# Recognition of a cyanobacterial DUF3143 protein by a nanobody

The surface covered by this nanobody belongs to a DUF3143 domain-containing protein from Cyanobacteriota. It comprises a short strand, a loop and one face of a helix, where nonpolar side chains lie between charged ones. Every structure and outcome described here is a model's prediction, unverified by experiment.

Target sequence: MNFPSADTPLYNHPLPLIEEWLDNLGCKQDPEELHCWSIETPQWQAKIALDVEEITVSYLNAGDNNGDLTRSFPYSLSREDIEAAVFSGP

Starting nanobody: QVQLQESGGGLVQAGGSLRLSCAASGRTSSLYAMGWFRQAPGKEREFVATVNWSDGSTVYADFVKGRFTLSRDNAKNMVYLQMNSLKPEDTAVYYCGARSYSASSYHKELYDYWGQGTQVTVSS

Co-folded model of the target and the binder:
């Protein structure tokens, strides 16, 4: 596996490498919605969407009144920054 | 969660000074960085300065280096922005932002918690 350097913007990653990156971080792809991924950790769980212009994370039951908390990150941000922002949790 | 409250904004003549304060409350033990952004009417929110909570290191945007000094009080979960030699182009709403993770850039999308902002107006 030859990933670009971690400071490389995510838009400079071919899609198969983005998918491997999510898989390596413990995410599971939705077999019926291929741009959608999910992850469960002991502390939180989330759905991740690879949308057209941004990556969107929804942390389940992490918002006000146990609603979902949603954040979005443009693909112009580096892989390392998006990784830190998303996988640090809600 | 973390709640942020700014104070210290106001009207000042060009060449003057203001000191902004930001108080953090809630789950503050998870904070990694706190800092200041500003937004002038019709413009995007832009980075001003940030401090790393663990070692106290600071980063300033190029346009404000030398005029603004960021300091912190870890015991009170406070960050202060001393703004000197103010110019009319410094007029903006100033927002305190915070995040709970390390990152290499200072884009607004990498800050999870925000205050409501405090107005700074610099008259010529």
């Amino acid at each position: 596996m030859n990933f670009p350097s971690a400071d490389t913007p995510l838009y400079n990653h071919p899609l198969p490498l983005i998918e491997e990156w999510l898989d390596n971080l413990g995410c599971k792809q939705d077999p019926e919605e291929l741009h959608c991924w999910s992850i469960e950790t002991p502390q939180w769980q989330a759905k991740i969407a690879l949308d057209v212009e941004e990556i969107t994370v929804s942390y389940l039951n992490a918002g006000d009144n146990n609603g979902d908390l949603t954040r979005s990150f443009p693909y112009s941000l580096s892989r390392e920054d998006i990784e830190a922002a998303v996988f640090s949790g809600p | 969660q973390v709640q942020l409250q700014e104070s210290g904004g106001g009207l000042v003549q060009a060449g003057g000074s203001l000191r902004l304060s930001c108080a953090a409350s809630g789950r503050t033990s998870s904070l990694y960085a706190m800092g200041w952004f500003r937004q002038a009417p019709g413009k995007e929110r832009e980075f001003v300065a940030t401090v790393n909570w663990s070692d106290g290191s600071t980063v300033y945007a190029d346009f404000v280096k030398g005029r603004f000094t960021l300091s912190r009080d870890n015991a009170k979960n406070m960050v202060y922005l001393q703004m000197n030699s103010l110019k009319p182009e410094d007029t903006a709403v100033y927002y305190c932002g915070a995040r709970s993770y390390s990152a290499s850039s200072y884009h607004k999308e990498l800050y999870d918690y925000w205050g409501q902002g405090t107005q700074v107006t610099v008259s010529s």

Residues are numbered sequentially along each chain, without an antibody numbering scheme. The nanobody engages through its third complementarity-determining loop, CDR3, where all the changes fall. Initially, its Y101 rests on the target's A84, A85 and S88, while its S104 and S105 hydrogen-bond to D81. Binder H107, E109 and L110 cover the target's nonpolar F73, P74 and L77, and binder D112 forms a salt bridge with R71. Each mutant is built from the current lead, the best design so far.

## 1. S102P+S105D

S102P+S105D — predicted call: better. Binder P102, like the serine, only grazes target A84. D105 gives up the serine's hydrogen bonds to target D81, and binder L110 loses touch with F73. These losses do not explain the gain. Proline may stiffen the loop, but neither change is tested alone. Both enter the lead.

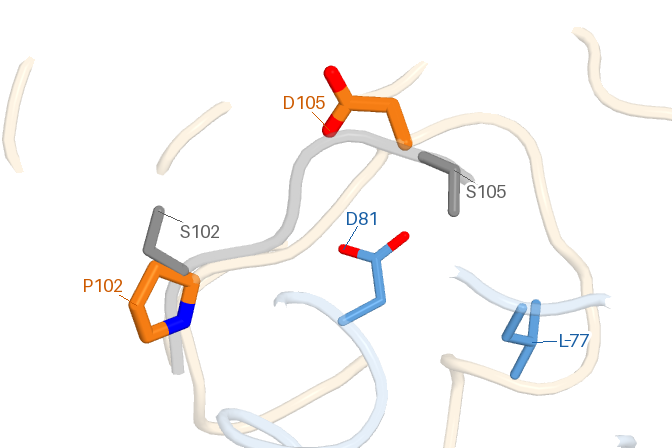
S102P and S105D near target L77 and D81, with old side chains gray, new ones orange and target residues blue. Each close-up shows one of several predicted models, with close polar atoms joined by dashes; the description keeps to bonds found in a majority of the models.

## 2. L110F+D112K

The short version for L110F+D112K: likely worse binding. Binder F110 extends the leucine's contacts with target L77 and D81 to F73, I82 and A85. K112 hydrogen-bonds to S88 and the backbone of A85 and G89, but replaces the R71 salt bridge with like charges in proximity. Binder S104 also loses its side-chain bond to D81. Repulsion or crowding may outweigh the added contacts.

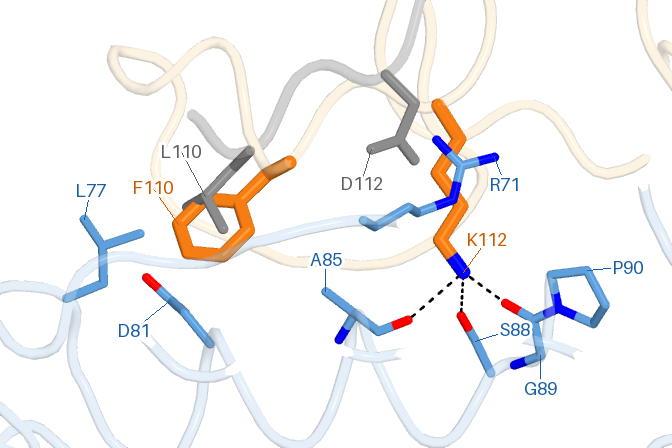
L110F and D112K among target R71, L77, D81, A85 and S88.

## 3. P102I+L110A

Against the target, the P102I+L110A mutant is predicted to perform far worse than the current lead. No reliable pose emerges. Binder P102 barely meets the target, whereas L110 rests on L77 and D81, so shortening the leucine is the likelier, though unproven, cause.

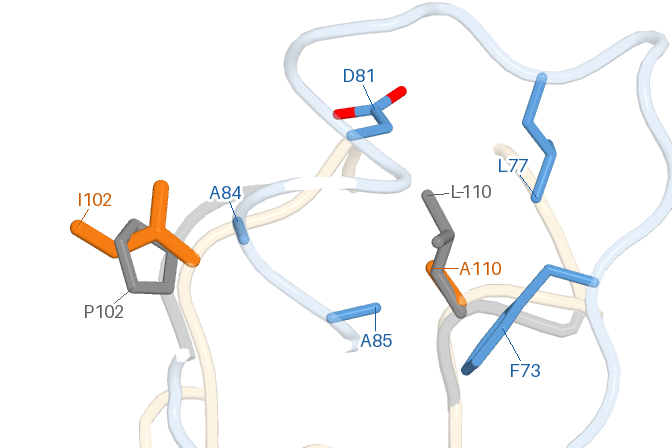
P102I and L110A laid onto the earlier pose, near target F73, L77, D81 and A84.

## 4. L110K+D112N

By the model's reckoning, L110K+D112N is a much weaker binder than the current lead, and its placement is uncertain. Lysine would bring a charge against target L77, while neutral asparagine cannot keep the salt bridge to R71. Either could contribute.

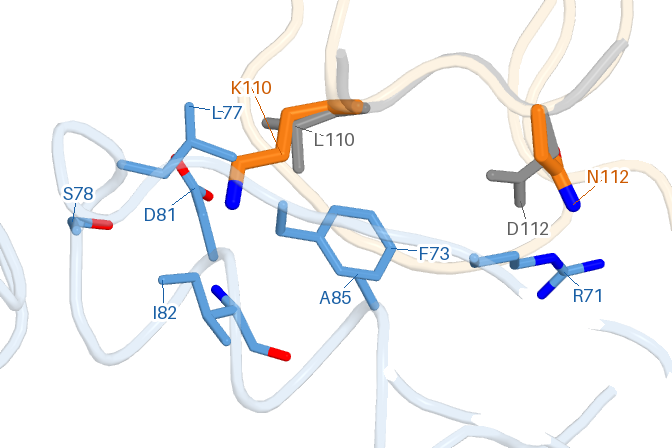
L110K and D112N superimposed on the earlier pose, with target R71, F73, L77 and D81.

## 5. Y101S+L110R

Y101S+L110R — predicted call: far worse. The model cannot dock this mutant convincingly. Serine removes the binder's ring from target A84 and A85, and arginine puts a charge where leucine meets L77. Two nonpolar contacts are probably disturbed at once.

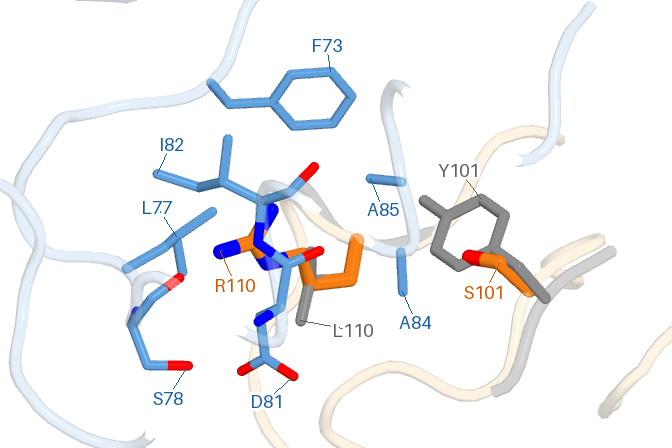
Y101S and L110R on the earlier pose, beside target L77, D81, A84 and A85.

## 6. E109L

For E109L, the short version is likely worse binding. The binder's glutamate lies against target P74, whereas leucine only brushes S72, F73 and P74. Binder A103 and D105 gain contacts around D81 and L77, yet these do not compensate. Extra hydrophobicity apparently offers little where the side chain fails to settle.

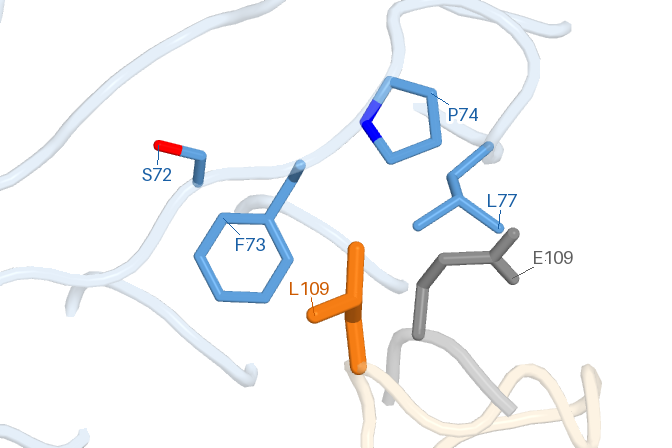
E109L beside target S72, F73, P74 and L77.

## 7. S104A+D112P

Against the target, S104A+D112P is expected to outperform the current lead. Binder A104 loses the serine's side-chain hydrogen bond to target D81 but keeps the backbone one. P112 abandons the salt bridge and barely reaches R71. Exposed polar pairs often yield little because water competes for them, and proline may help hold the loop in shape. Both changes are carried forward.

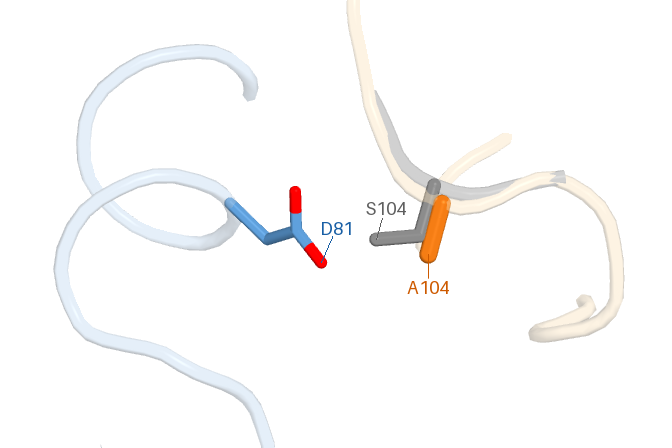
S104A next to target D81.

## 8. E109D

By the model's reckoning, E109D is a stronger binder than the current lead, and replaces it. Aspartate keeps the charge and the contact with target P74 on a shorter, less flexible side chain. Binder A103 now touches D81, while D105 meets L77 and makes a backbone hydrogen bond to D81. E109L gains those same contacts, so the advantage more plausibly lies in the aspartate's own fit.

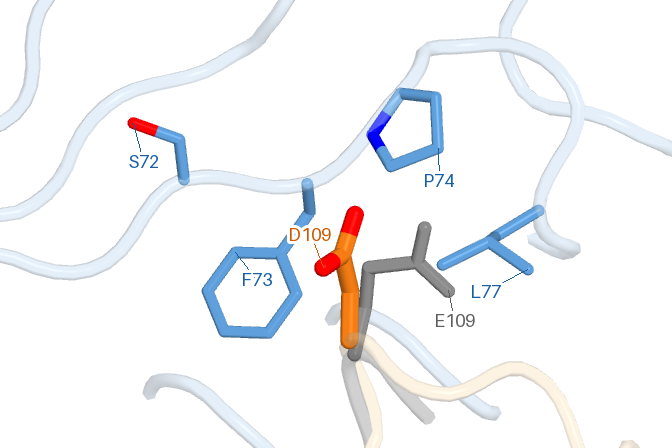
E109D alongside target S72, F73, P74 and L77.

## 9. L110N+Y113H

L110N+Y113H — predicted call: far worse. No dependable binding pose is found. In the lead, binder L110 lies against target F73, L77 and D81, while Y113 merely skims R71 and P90. A polar amide at the more engaged position is the chief suspect, although this pair cannot establish that.

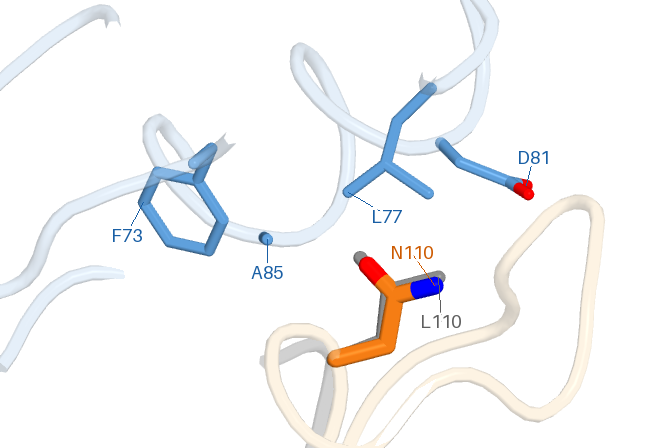
L110N laid onto the earlier pose, facing target F73, L77, D81 and A85.

## 10. P112D

The short version for P112D: likely worse binding. Proline, which by now rests on target R71, gives way to a restored salt bridge. Binder S100 gains a hydrogen bond to R71, but Y101 shifts toward R71 and F73, leaving A84 and S88, and A103 loses D81. This reversal isolates a benefit of proline, perhaps in keeping the loop seated on the helix.

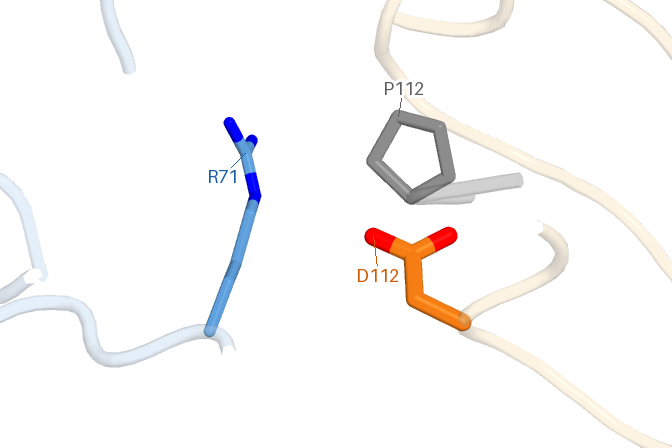
P112D opposite target R71.

## 11. Y101D+P102A

Against the target, Y101D+P102A is predicted to fall far below the current lead, with no well-defined pose. Aspartate offers a small, charged group where the binder's tyrosine covers target A84, A85 and S88. Alanine also relaxes the backbone at 102, so the two effects remain entangled.

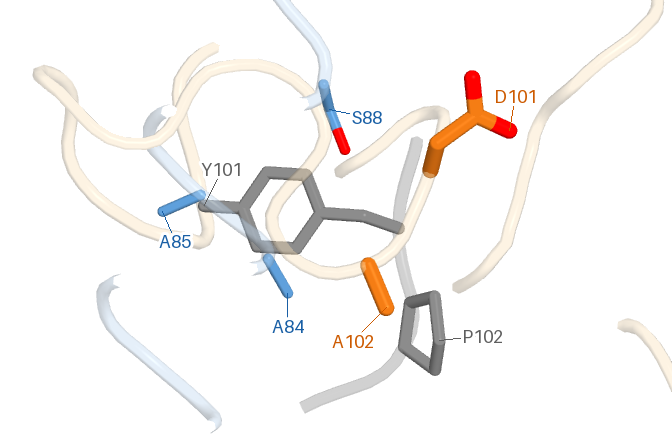
Y101D and P102A superimposed on the earlier pose, near target A84, A85 and S88.

## 12. D109F+P112V

By the model's reckoning, D109F+P112V binds much more weakly than the current lead. Binder F109 still contacts target P74, and V112 still contacts R71, but D105 loses L77 and H107 loses P74. A bulky ring, the missing proline or both may unsettle the loop, although these small contact losses hardly account for so large a drop.

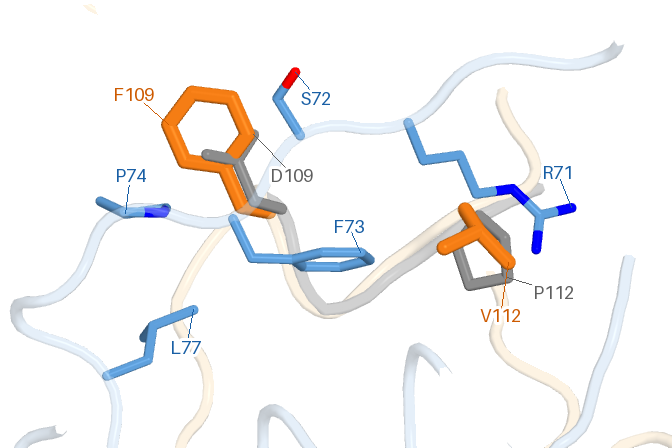
D109F and P112V along target R71, S72, F73, P74 and L77.

## 13. L110N

L110N — predicted call: far worse. This change alone leaves the model without a trustworthy pose, so Y113H is not needed for the collapse in mutant 9. Asparagine is near leucine in size, which points to polarity: its amide would shed water without finding hydrogen-bond partners on the side chains of target F73 and L77.

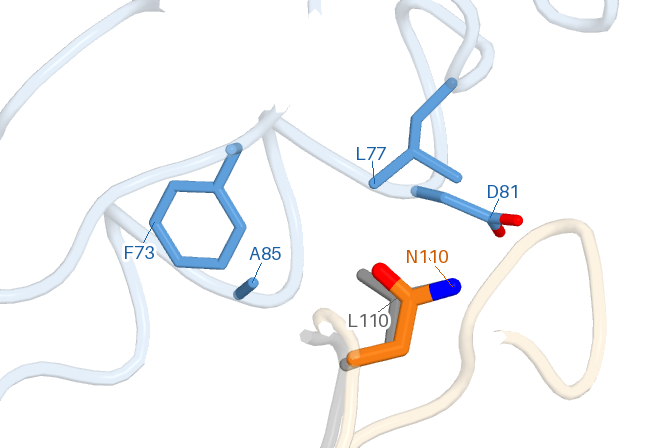
L110N on the earlier pose, against target F73, L77, D81 and A85.

## 14. A104S+D109L

For A104S+D109L, the short version is likely worse binding. Binder S104 adds side-chain hydrogen bonds to target E80 and D81, and L109 reaches F73 as well as P74. However, binder H107 loses P74 and P112 loses R71. The result agrees with the earlier leucine at 109, though the serine's share is unknown.

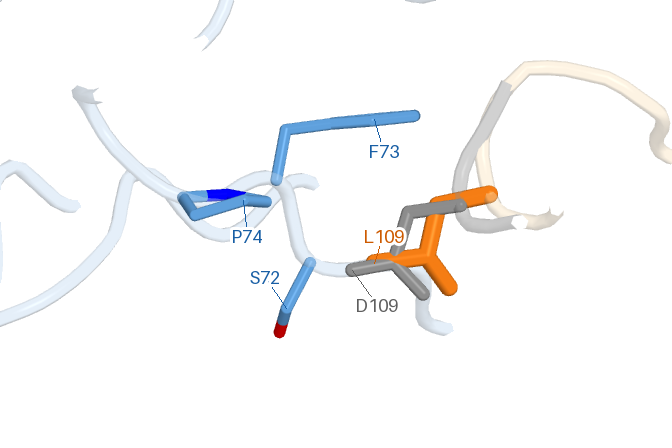
D109L beside target S72, F73 and P74.

## 15. A103N

Against the target, the A103N mutant is expected to perform far worse than the current lead, and it cannot be placed with confidence. The binder's alanine sits directly against target D81. Asparagine could in principle hydrogen-bond to that carboxylate, but there is probably too little room for it.

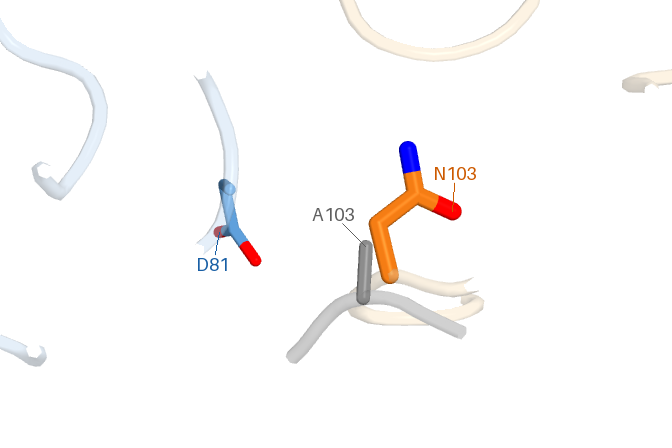
A103N laid onto the earlier pose at target D81.

## 16. P102M

By the model's reckoning, P102M is about as good a binder as the current lead, which keeps its proline. Both side chains only graze target A84. Proline's rigidity thus seems dispensable here, and the collapses in mutants 3 and 11 more likely stem from the accompanying changes.

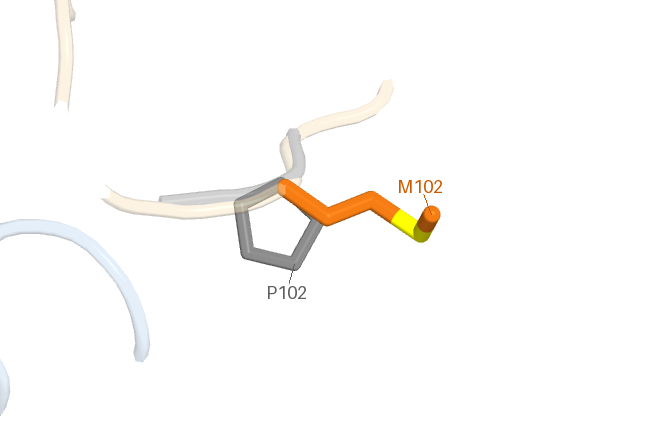
P102M, with no target residue close enough to be drawn.

## 17. Y101W+A104Y

Y101W+A104Y — predicted call: far worse. Binder W101 keeps target A84 and A85 but trades S88 for R71. Y104 retains the backbone hydrogen bond to D81 and adds contact with E80. The larger rings may fit the helix poorly, but the contacts do not explain the size of the decline.

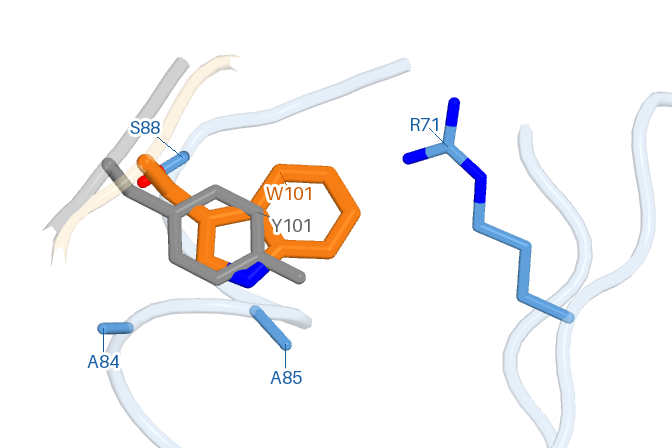
Y101W among target R71, A84, A85 and S88.

## 18. A104Y+P112Y

The short version for A104Y+P112Y: likely worse binding. Binder Y104 lies against target E80 and D81 with its backbone bond intact. Y112 touches R71 and hydrogen-bonds to the backbone of A85. These additions may not repay the loss of proline or the bulk at 104. The milder decline hints that W101 contributes to the preceding result.

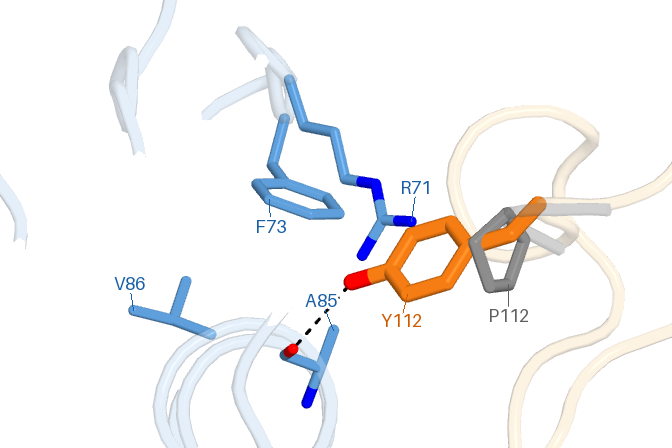
P112Y near target R71, F73, A85 and V86.

## The resulting design

The best design overall is mutant 8, which carries S102P+S104A+S105D+E109D+D112P. Its modelled interface is confident, and it is predicted to bind far better than the starting nanobody.

Final sequence: QVQLQESGGGLVQAGGSLRLSCAASGRTSSLYAMGWFRQAPGKEREFVATVNWSDGSTVYADFVKGRFTLSRDNAKNMVYLQMNSLKPEDTAVYYCGARSYPAADYHKDLYPYWGQGTQVTVSS

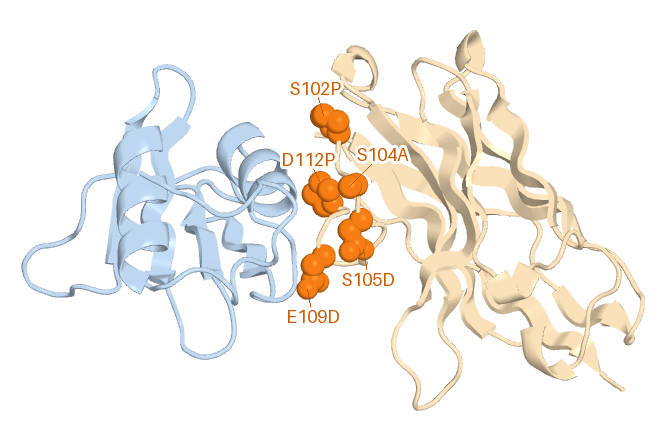
The whole final complex, with the target pale blue, the binder pale orange and side chains that differ from the start as orange spheres.

## What the target asks of a binder

The predictions favor leucine at binder position 110, against target F73, L77 and D81, and tyrosine at 101, across A84, A85 and S88. The leucine has direct support from a single change, whereas every replacement of the tyrosine comes in a pair. Binder H107 completes the cover of P74 and L77 but is never varied.

Around target D81, the favored designs have alanine at 103 and 104, with the binder's backbone supplying the hydrogen bonds. D105 accompanies them and touches L77, although it sits near the like charge of D81 and its own benefit is not isolated. Beside P74, a short aspartate at 109 is preferred to glutamate or leucine. Beside R71, proline at 112 is preferred even to a salt bridge. Position 102 accepts proline or methionine.

The predictions disfavor a polar residue at 110 and a larger one at 103. On the evidence of paired changes, they also discourage charge or a shortened side chain at 110, replacement of Y101, and aromatic bulk at 104, 109 or 112. On this surface, added contacts repeatedly fail to improve predicted binding, and a compact, well-seated loop appears to matter more.